The surface this binder covered was a patch of loops and adjoining helices, with nonpolar side chains lying among glycines, polar groups and a few positive charges. It belonged to the CheB-type methylesterase domain of the protein-glutamate methylesterase/protein-glutamine glutaminase from Clostridium acetobutylicum.

Target sequence: SSDSIEAVVIGASTGGPKALYKVITKFPKDMNVPVFVVQHMPVGFTKAFADRLNDNSAIEVKEATDGETYRKGVVYVAPGGYHMEVDSNSRIKLTKEPPIWGVRPAVDKLFISASKIFKSHIVSAVLTGMGKDGSNGTGIIKDNGGVTISESETTCVIYGMPKAAFETGKVDLVVPIDNVADEIIKIVRGL

Starting minibinder, 87 residues: SEEAYQLALKEIKELGAEELVRKLLKKMFGGDGEITEEGLKKLYENREDASKSFWDIDAETEDDDLKEEYFDQFVMIMNIARQVKLN

This is the structural model for those sequences.
Amino acid sequence: SSDSIEAVVIGASTGGPKALYKVITKFPKDMNVPVFVVQHMPVGFTKAFADRLNDNSAIEVKEATDGETYRKGVVYVAPGGYHMEVDSNSRIKLTKEPPIWGVRPAVDKLFISASKIFKSHIVSAVLTGMGKDGSNGTGIIKDNGGVTISESETTCVIYGMPKAAFETGKVDLVVPIDNVADEIIKIVRGL
Amino acid sequence: SEEAYQLALKEIKELGAEELVRKLLKKMFGGDGEITEEGLKKLYENREDASKSFWDIDAETEDDDLKEEYFDQFVMIMNIARQVKLN
């Protein structure tokens, strides 16, 4: 059965800052789950990106800190230069394991670790981006019973990562960017 | 590869990011900032310096709308450069 959602995970690359802005600025302050975000972004950029989102959102947005306990109603942005994972003690783990797909952070690192923890109680979204990062994680989230979203080709800056996710056969919803936040909120709230 | 480079060049042009790429290459490596396959590979290989060069360009940019556009473009450029290096 579909139990209550406990987390949201989102991945993006090329075109992602604008896409994430559209999604995250629509999240309510009382979003009753933690939200974890990987944007393929260089070292030194993710703090400024998180701060910009925070300044323009009702929900709190911050760059993640290694070892912190994550809280409901907060968006955590993976710092450039680190992989971001979640662990069984409700903590964020930042590691310097080698890049995958040539990137660090990688969407797959977040998605796979989160799927292990949250099982079926997770919503994932893969947004605009170049390459295939997030497709393996999307498949695993779906296999564990999570709800999976990919951005529609009609709104992507680059229809790469959402295309790769869609092609796994494991995406539940294909959603234009302007509707992604509303779909995520609906799913989180059990509507 | 030449195929990866031609795709990257097309994407940079479609995103309107040529000016920023030229500024980065010129600031980091000198010359006239001509966009080349080798230049894009070097941009990825020296990505920490590219980030520093970006913030220098940002500090020199007075138009707030252009600063915001450059931020988004830089993220895209680095992802494109990665693909040129890896393929």
């Amino acid at each position: 059965s579909s139990d209550s959602i406990e987390a949201v995970v989102i991945g993006a690359s090329t075109g992602g800052p604008k896409a994430l802005y559209k999604v995250i600025t629509k999240f309510p302050k009382d979003m009753n789950v933690p939200v974890f975000v990987v944007q393929h972004m260089p070292v030194g950029f993710t703090k400024a990106f998180a701060d910009r989102l925070n300044d323009n959102s009702a929900i709190e947005v911050k760059e993640a800190t290694d070892g912190e306990t994550y809280r409901k109603g907060v968006v955590y942005v993976a710092p450039g230069g680190y992989h971001m994972e979640v662990d069984s003690n409700s903590r964020i783990k930042l590691t310097k394991e080698p890049p995958i797909w040539g990137v660090r952070p990688a969407v797959d690192k977040l998605f796979i670790s989160a799927s292990k923890i949250f099982k079926s109680h997770i919503v994932s979204a893969v947004l605009t981006g170049m390459g295939k990062d997030g497709s393996n994680g999307t498949g695993i989230i779906k296999d564990n019973g999570g709800v999976t979203i990919s951005e529609s080709e009609t709104t992507c800056v680059i229809y790469g990562m959402p295309k790769a996710a869609f092609e796994t056969g494991k995406v539940d919803l294909v959603v234009p960017i302007d509707n992604v936040a509303d779909e995520i909120i609906k799913i989180v709230r059990g509507l | 590869s030449e195929e990866a480079y031609q795709l990257a060049l097309k994407e940079i042009k479609e995103l309107g990011a040529e000016e920023l790429v030229r500024k980065l290459l010129k600031k980091m490596f000198g010359g006239d900032g001509e966009i080349t396959e080798e230049g894009l590979k070097k941009l990825y290989e020296n990505r920490e310096d590219a980030s520093k060069s970006f913030w220098d360009i940002d500090a020199e940019t007075e138009d707030d709308d252009l600063k915001e556009e450059y931020f988004d473009q830089f993220v895209m450029i680095m992802n494109i450069a990665r693909q040129v290096k890896l393929n």

All structures and binding changes described here were computed, and none was checked by experiment. Each variant was built from, and compared with, the best design so far, called the incumbent.

In the starting model, binder helix 5 supplied most of the contacts. Its F71, F74, V75 and M78 lay against the nonpolar region around target M41, P42 and F45, while its E69 paired with target K18 and its N79 hydrogen-bonded to target S13. From helix 4, binder S51, F54 and W55 also met target F45.

With E69D/D72E/F74M/N79H, predicted affinity for the target decreased. These helix 5 mutations shortened one acid and lengthened another beside target K18, removed a ring from target P42 and F45, and replaced the amide bonded to target S13. The variant could not be placed reliably on the target, so its new contacts were unknown, and no single mutation could be blamed.

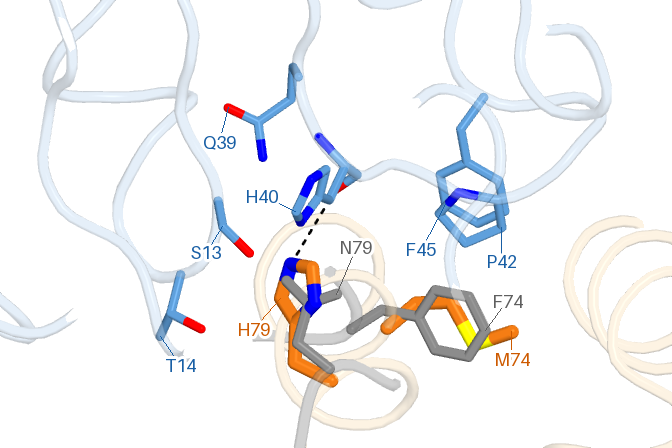
N79H and F74M near target S13, H40, P42 and F45, with old side chains in gray, new ones in orange and target residues in blue. Each close-up shows one of several predicted models, with close polar atoms joined by dashes; the text goes by what most predictions agree on, which may be fewer bonds.

Once the binder acquired F71K, the modelled complex was less stable. Binder F71 had rested against target M41, F45, F49 and R52. The lysine's position was uncertain, but a positive charge would plausibly be unwelcome among nonpolar side chains and next to an arginine.

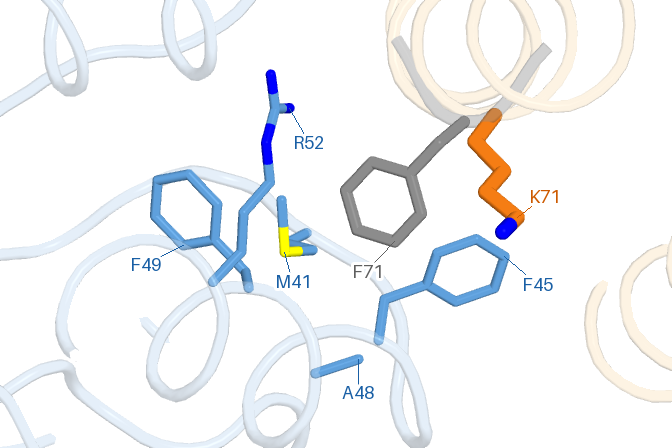
F71K beside target M41, F45, F49 and R52.

N79E was a probable wash in predicted binding. The glutamate kept the hydrogen bond to target S13 and added one to target H40, against which it also rested, while binder M78 lost contact with target P42. Gain and loss may have cancelled, and the mutation was not kept.

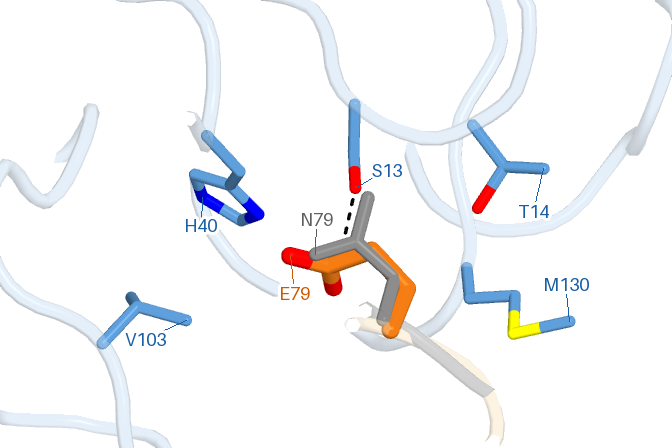
N79E with target S13, T14 and H40.

F54Y/E68P/E69S/R82L, placed in the incumbent, shifted computed binding unfavorably. No dependable arrangement emerged. Serine could not reproduce the salt bridge to target K18, and leucine replaced an arginine that had lain along target G102 and V103. Proline, lacking a backbone amide hydrogen, may also have disturbed binder helix 5.

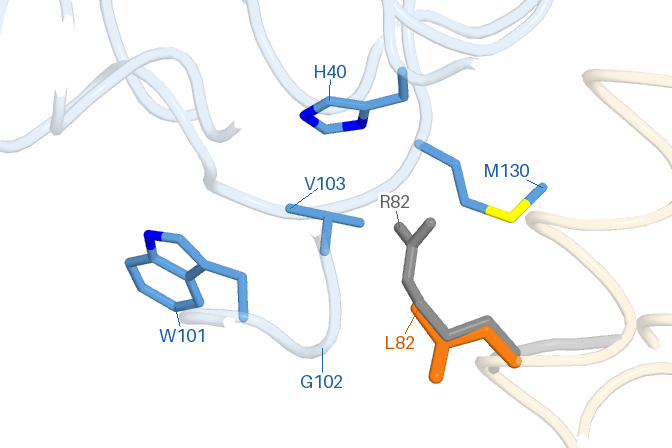
R82L, laid onto the earlier design's pose, near target W101, G102 and V103.

With W55H, expected affinity fell. The tryptophan on binder helix 4 had leaned on target F45. Histidine is smaller and more polar, so it probably covered that ring less well, although the model was too uncertain to show this.

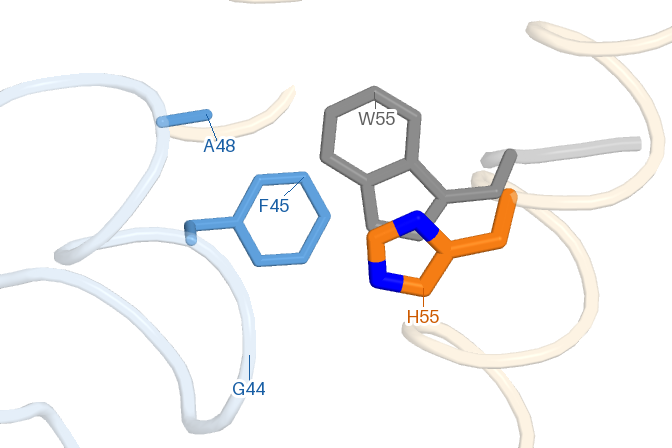
W55H next to target G44, F45 and A48.

When the binder took on F54I/E69R/R82Y/Q83F, the predicted complex was far less stable, and its geometry was unresolved. Reversing the charge opposite target K18 was one plausible cost. However, the side chains facing target F45, V103 and M130 changed too, so the causes could not be separated.

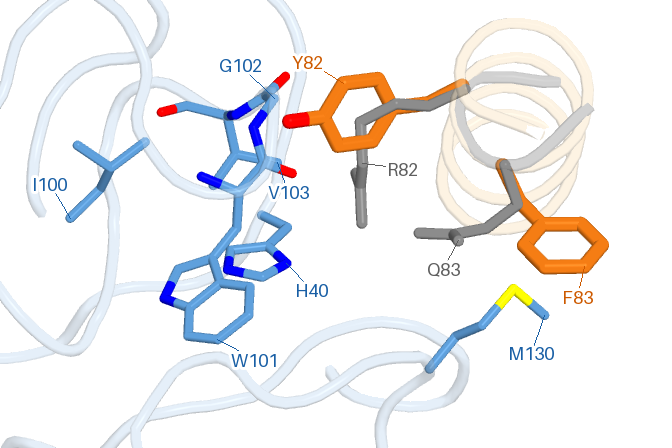
R82Y and Q83F, superimposed on the earlier design's pose, with target G102, V103 and M130.

Y44A/E69Q/V75I/N79I was a probable impairment to modelled binding. It removed the groups that had hydrogen-bonded to target S13 and the backbone of target G102, neutralized the partner of target K18, and added bulk against target P17 and M41. Without a trustworthy structure, any of these remained a possible cause.

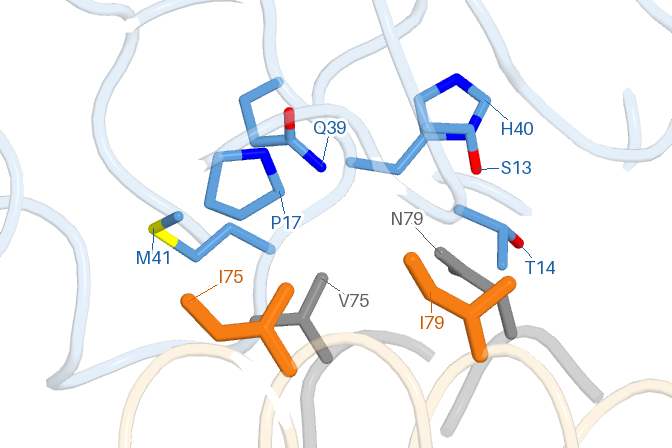
V75I and N79I among target S13, P17, H40 and M41.

Introducing V75A into the incumbent moved predicted binding in the unfavorable direction. The valine, in the interface stretch of helix 5, had nestled against target P17 and M41. Alanine lacks its two branching methyl groups and presumably left a gap, though the variant's contacts could not be established.

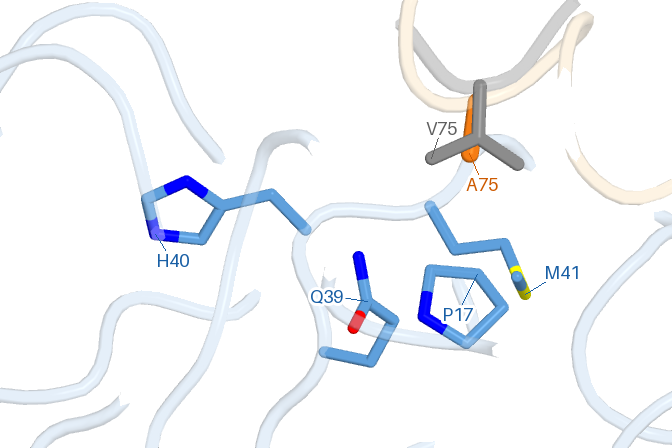
V75A facing target P17, Q39, H40 and M41.

With F54Y alone, computed affinity stayed about the same. Tyrosine still lay against target F45, suggesting that this helix 4 position had room for a hydroxyl. Binder E68 gained a salt bridge to target R52, while binder S51, F71 and D72 lost contact with target F45, F49 and K18, respectively. The starting design remained the incumbent.

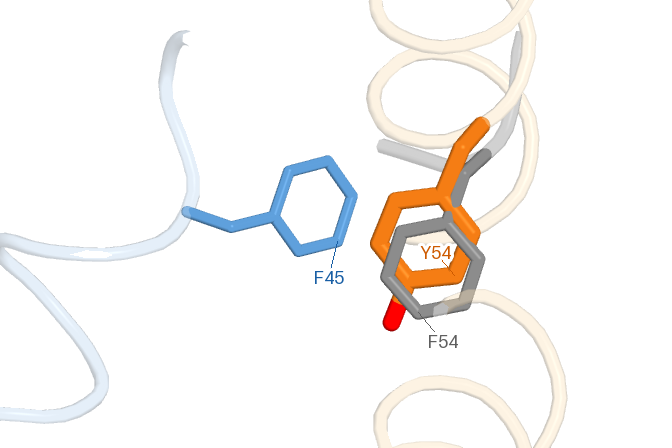
F54Y beside target F45.

After the binder acquired V75T, the modelled complex was far less stable and had no well-defined arrangement. Threonine has nearly the shape of valine but trades a methyl for a hydroxyl. Burying a hydroxyl without a partner is costly, which suggested that the site by target P17 and M41 required nonpolar character as well as fit.

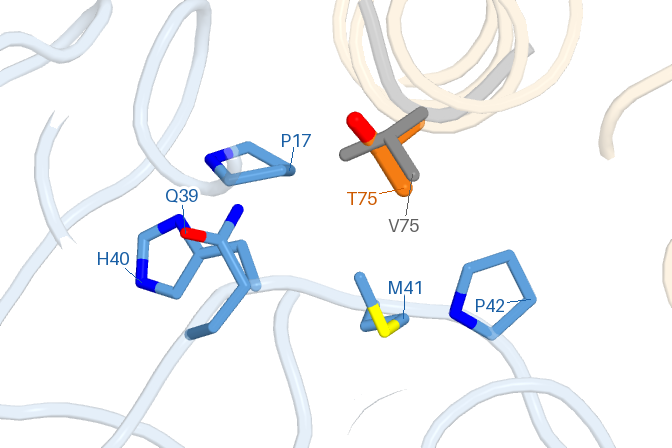
V75T near target P17, M41 and P42.

F54W/F74Y/R82Y/L86F was predicted to be a large impairment. It enlarged both of the mutated rings facing target F45 and introduced aromatics near the target loop from W101 to V103. Crowding was conceivable, but there were no reliable contacts to explain the result.

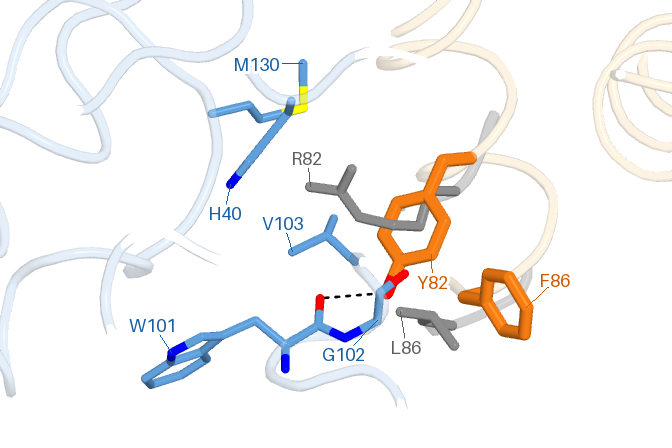
R82Y and L86F alongside target W101, G102 and V103.

V75F, set into the incumbent, shifted expected binding unfavorably. The binder's placement was again unclear. A phenyl ring was probably too large for the space valine had occupied against target P17 and M41, which, together with the alanine and threonine results, pointed to a snug nonpolar site.

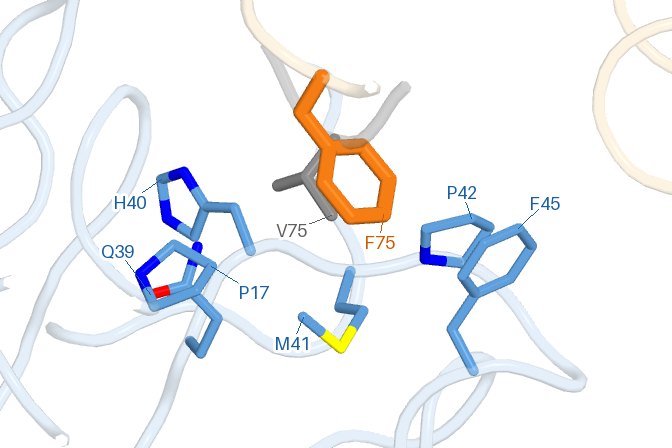
V75F amid target P17, M41, P42 and F45.

With D72T, predicted affinity declined. The aspartate on binder helix 5 had touched target K18. Threonine gave up a negative charge near that lysine, and its branched side chain is generally ill suited to helices. Either could have mattered, but no firm model was available to distinguish them.

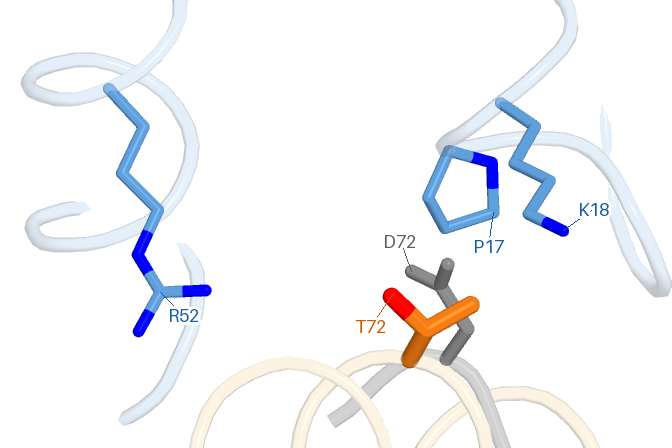
D72T with target P17, K18 and R52.

Once the binder carried E11T, the computed complex was far more stable. The glutamate on helix 1 had only grazed target M130 and I158, whereas threonine settled against that isoleucine. Binder L7, L15 and E68 gained packing contacts with target M130, V157 and R52, respectively, although binder F71 drew away from target M41 and binder D72 from target K18. Removing a long, charged side chain probably let helix 1 engage this nonpolar patch. The variant became the incumbent, and E11T was carried forward.

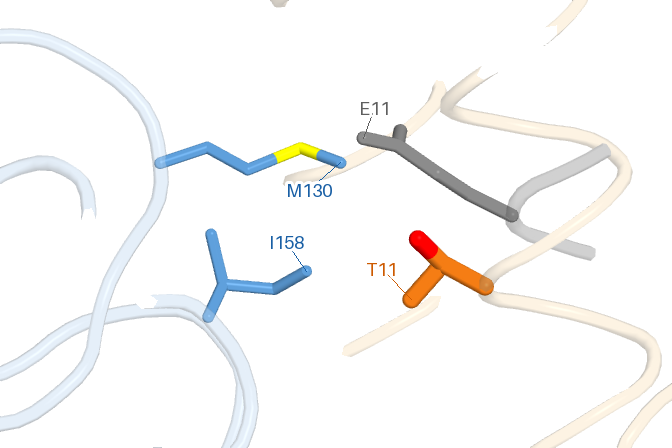
E11T opposite target M130 and I158.

V75L, on this new background, was a probable impairment to predicted binding. Leucine reached target P42 and F45 as well as P17 and M41. Elsewhere, however, binder E69 lost its salt bridge to target K18, and binder L15 and M78 parted from target V157 and P42. The larger side chain may have propped the surfaces apart, enriching its own contacts at the expense of others.

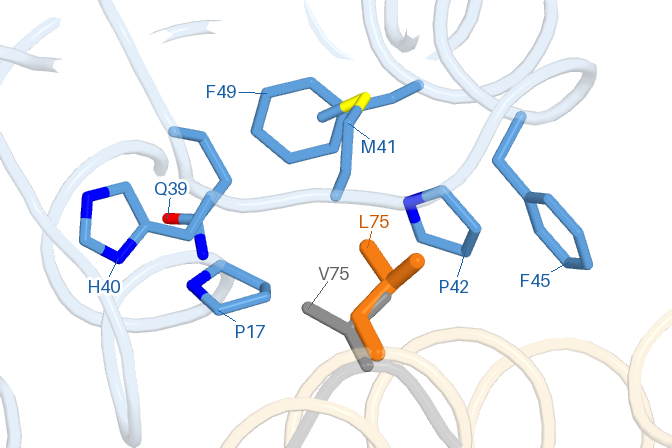
V75L among target P17, M41, P42 and F45.

L7F/Y44H/M76D/Q83M, added to the incumbent, produced a large favorable shift in modelled binding. On helix 1, binder F7 spanned target M130 and I158, where leucine had met only the methionine. Binder D76 stayed against target T14 and turned a simple contact with target G15 into a backbone hydrogen bond, a natural role for a carboxylate facing a loop's amide groups. Binder M83 offered target M130 a less polar neighbor than glutamine.

Binder H44, meanwhile, made no lasting contact, giving up the tyrosine's bond to target G102. Binder E68 exchanged a salt bridge with target R52 for a backbone hydrogen bond, binder V75 reached target P42, and binder R82 lost its hydrogen bond to target H40 and its contact with target G102. No mutation could be credited alone, and all four passed into the new incumbent.

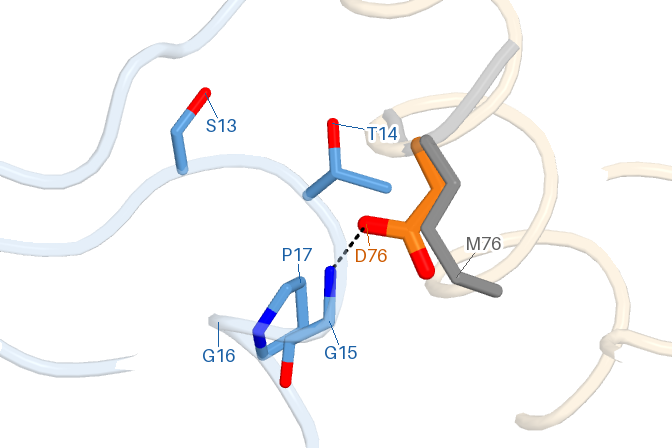
M76D beside the target stretch from S13 to P17.

With E68L, expected affinity stayed roughly where it was. The glutamate on binder helix 5 had rested on target R52 and shared a backbone hydrogen bond with it, whereas leucine only brushed it. Those contacts apparently contributed little on balance, and the mutation was not kept.

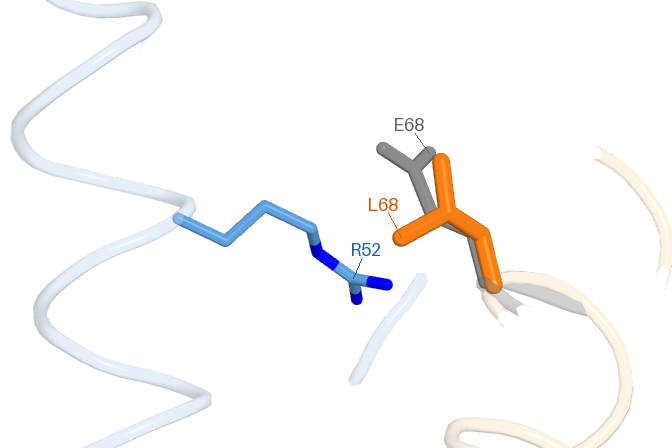
E68L next to target R52.

The best design overall carried L7F/E11T/Y44H/M76D/Q83M. It ranked far above the start in predicted binding, and its interface was modelled with confidence.

Final sequence: SEEAYQFALKTIKELGAEELVRKLLKKMFGGDGEITEEGLKKLHENREDASKSFWDIDAETEDDDLKEEYFDQFVDIMNIARMVKLN

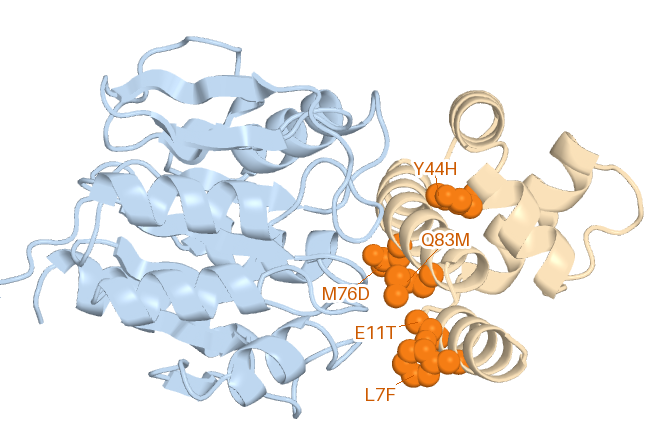
The whole final complex, with the target in pale blue, the binder in pale orange and side chains that differ from the start as orange spheres.

The predictions favored a binder that covered two nonpolar regions. Around target F45, they favored aromatic side chains, most clearly binder W55 and F71, accompanied by F74 and either phenylalanine or tyrosine at position 54. Valine suited binder position 75, against target P17 and M41. Around target M130 and I158, they favored a small, uncharged threonine at binder position 11, with nonpolar F7 and M83 supported only as part of a group.

Between and beside these regions, the favored design used polar partners: binder E69 and D72 for target K18, binder D76 (also from that group) for the backbone of target G15, and asparagine at binder position 79 for target S13, where glutamate had done about as well. The predictions argued against making binder position 75 smaller, larger or polar, replacing the rings at 55 and 71 with polar or charged side chains, and giving up the acid at 72.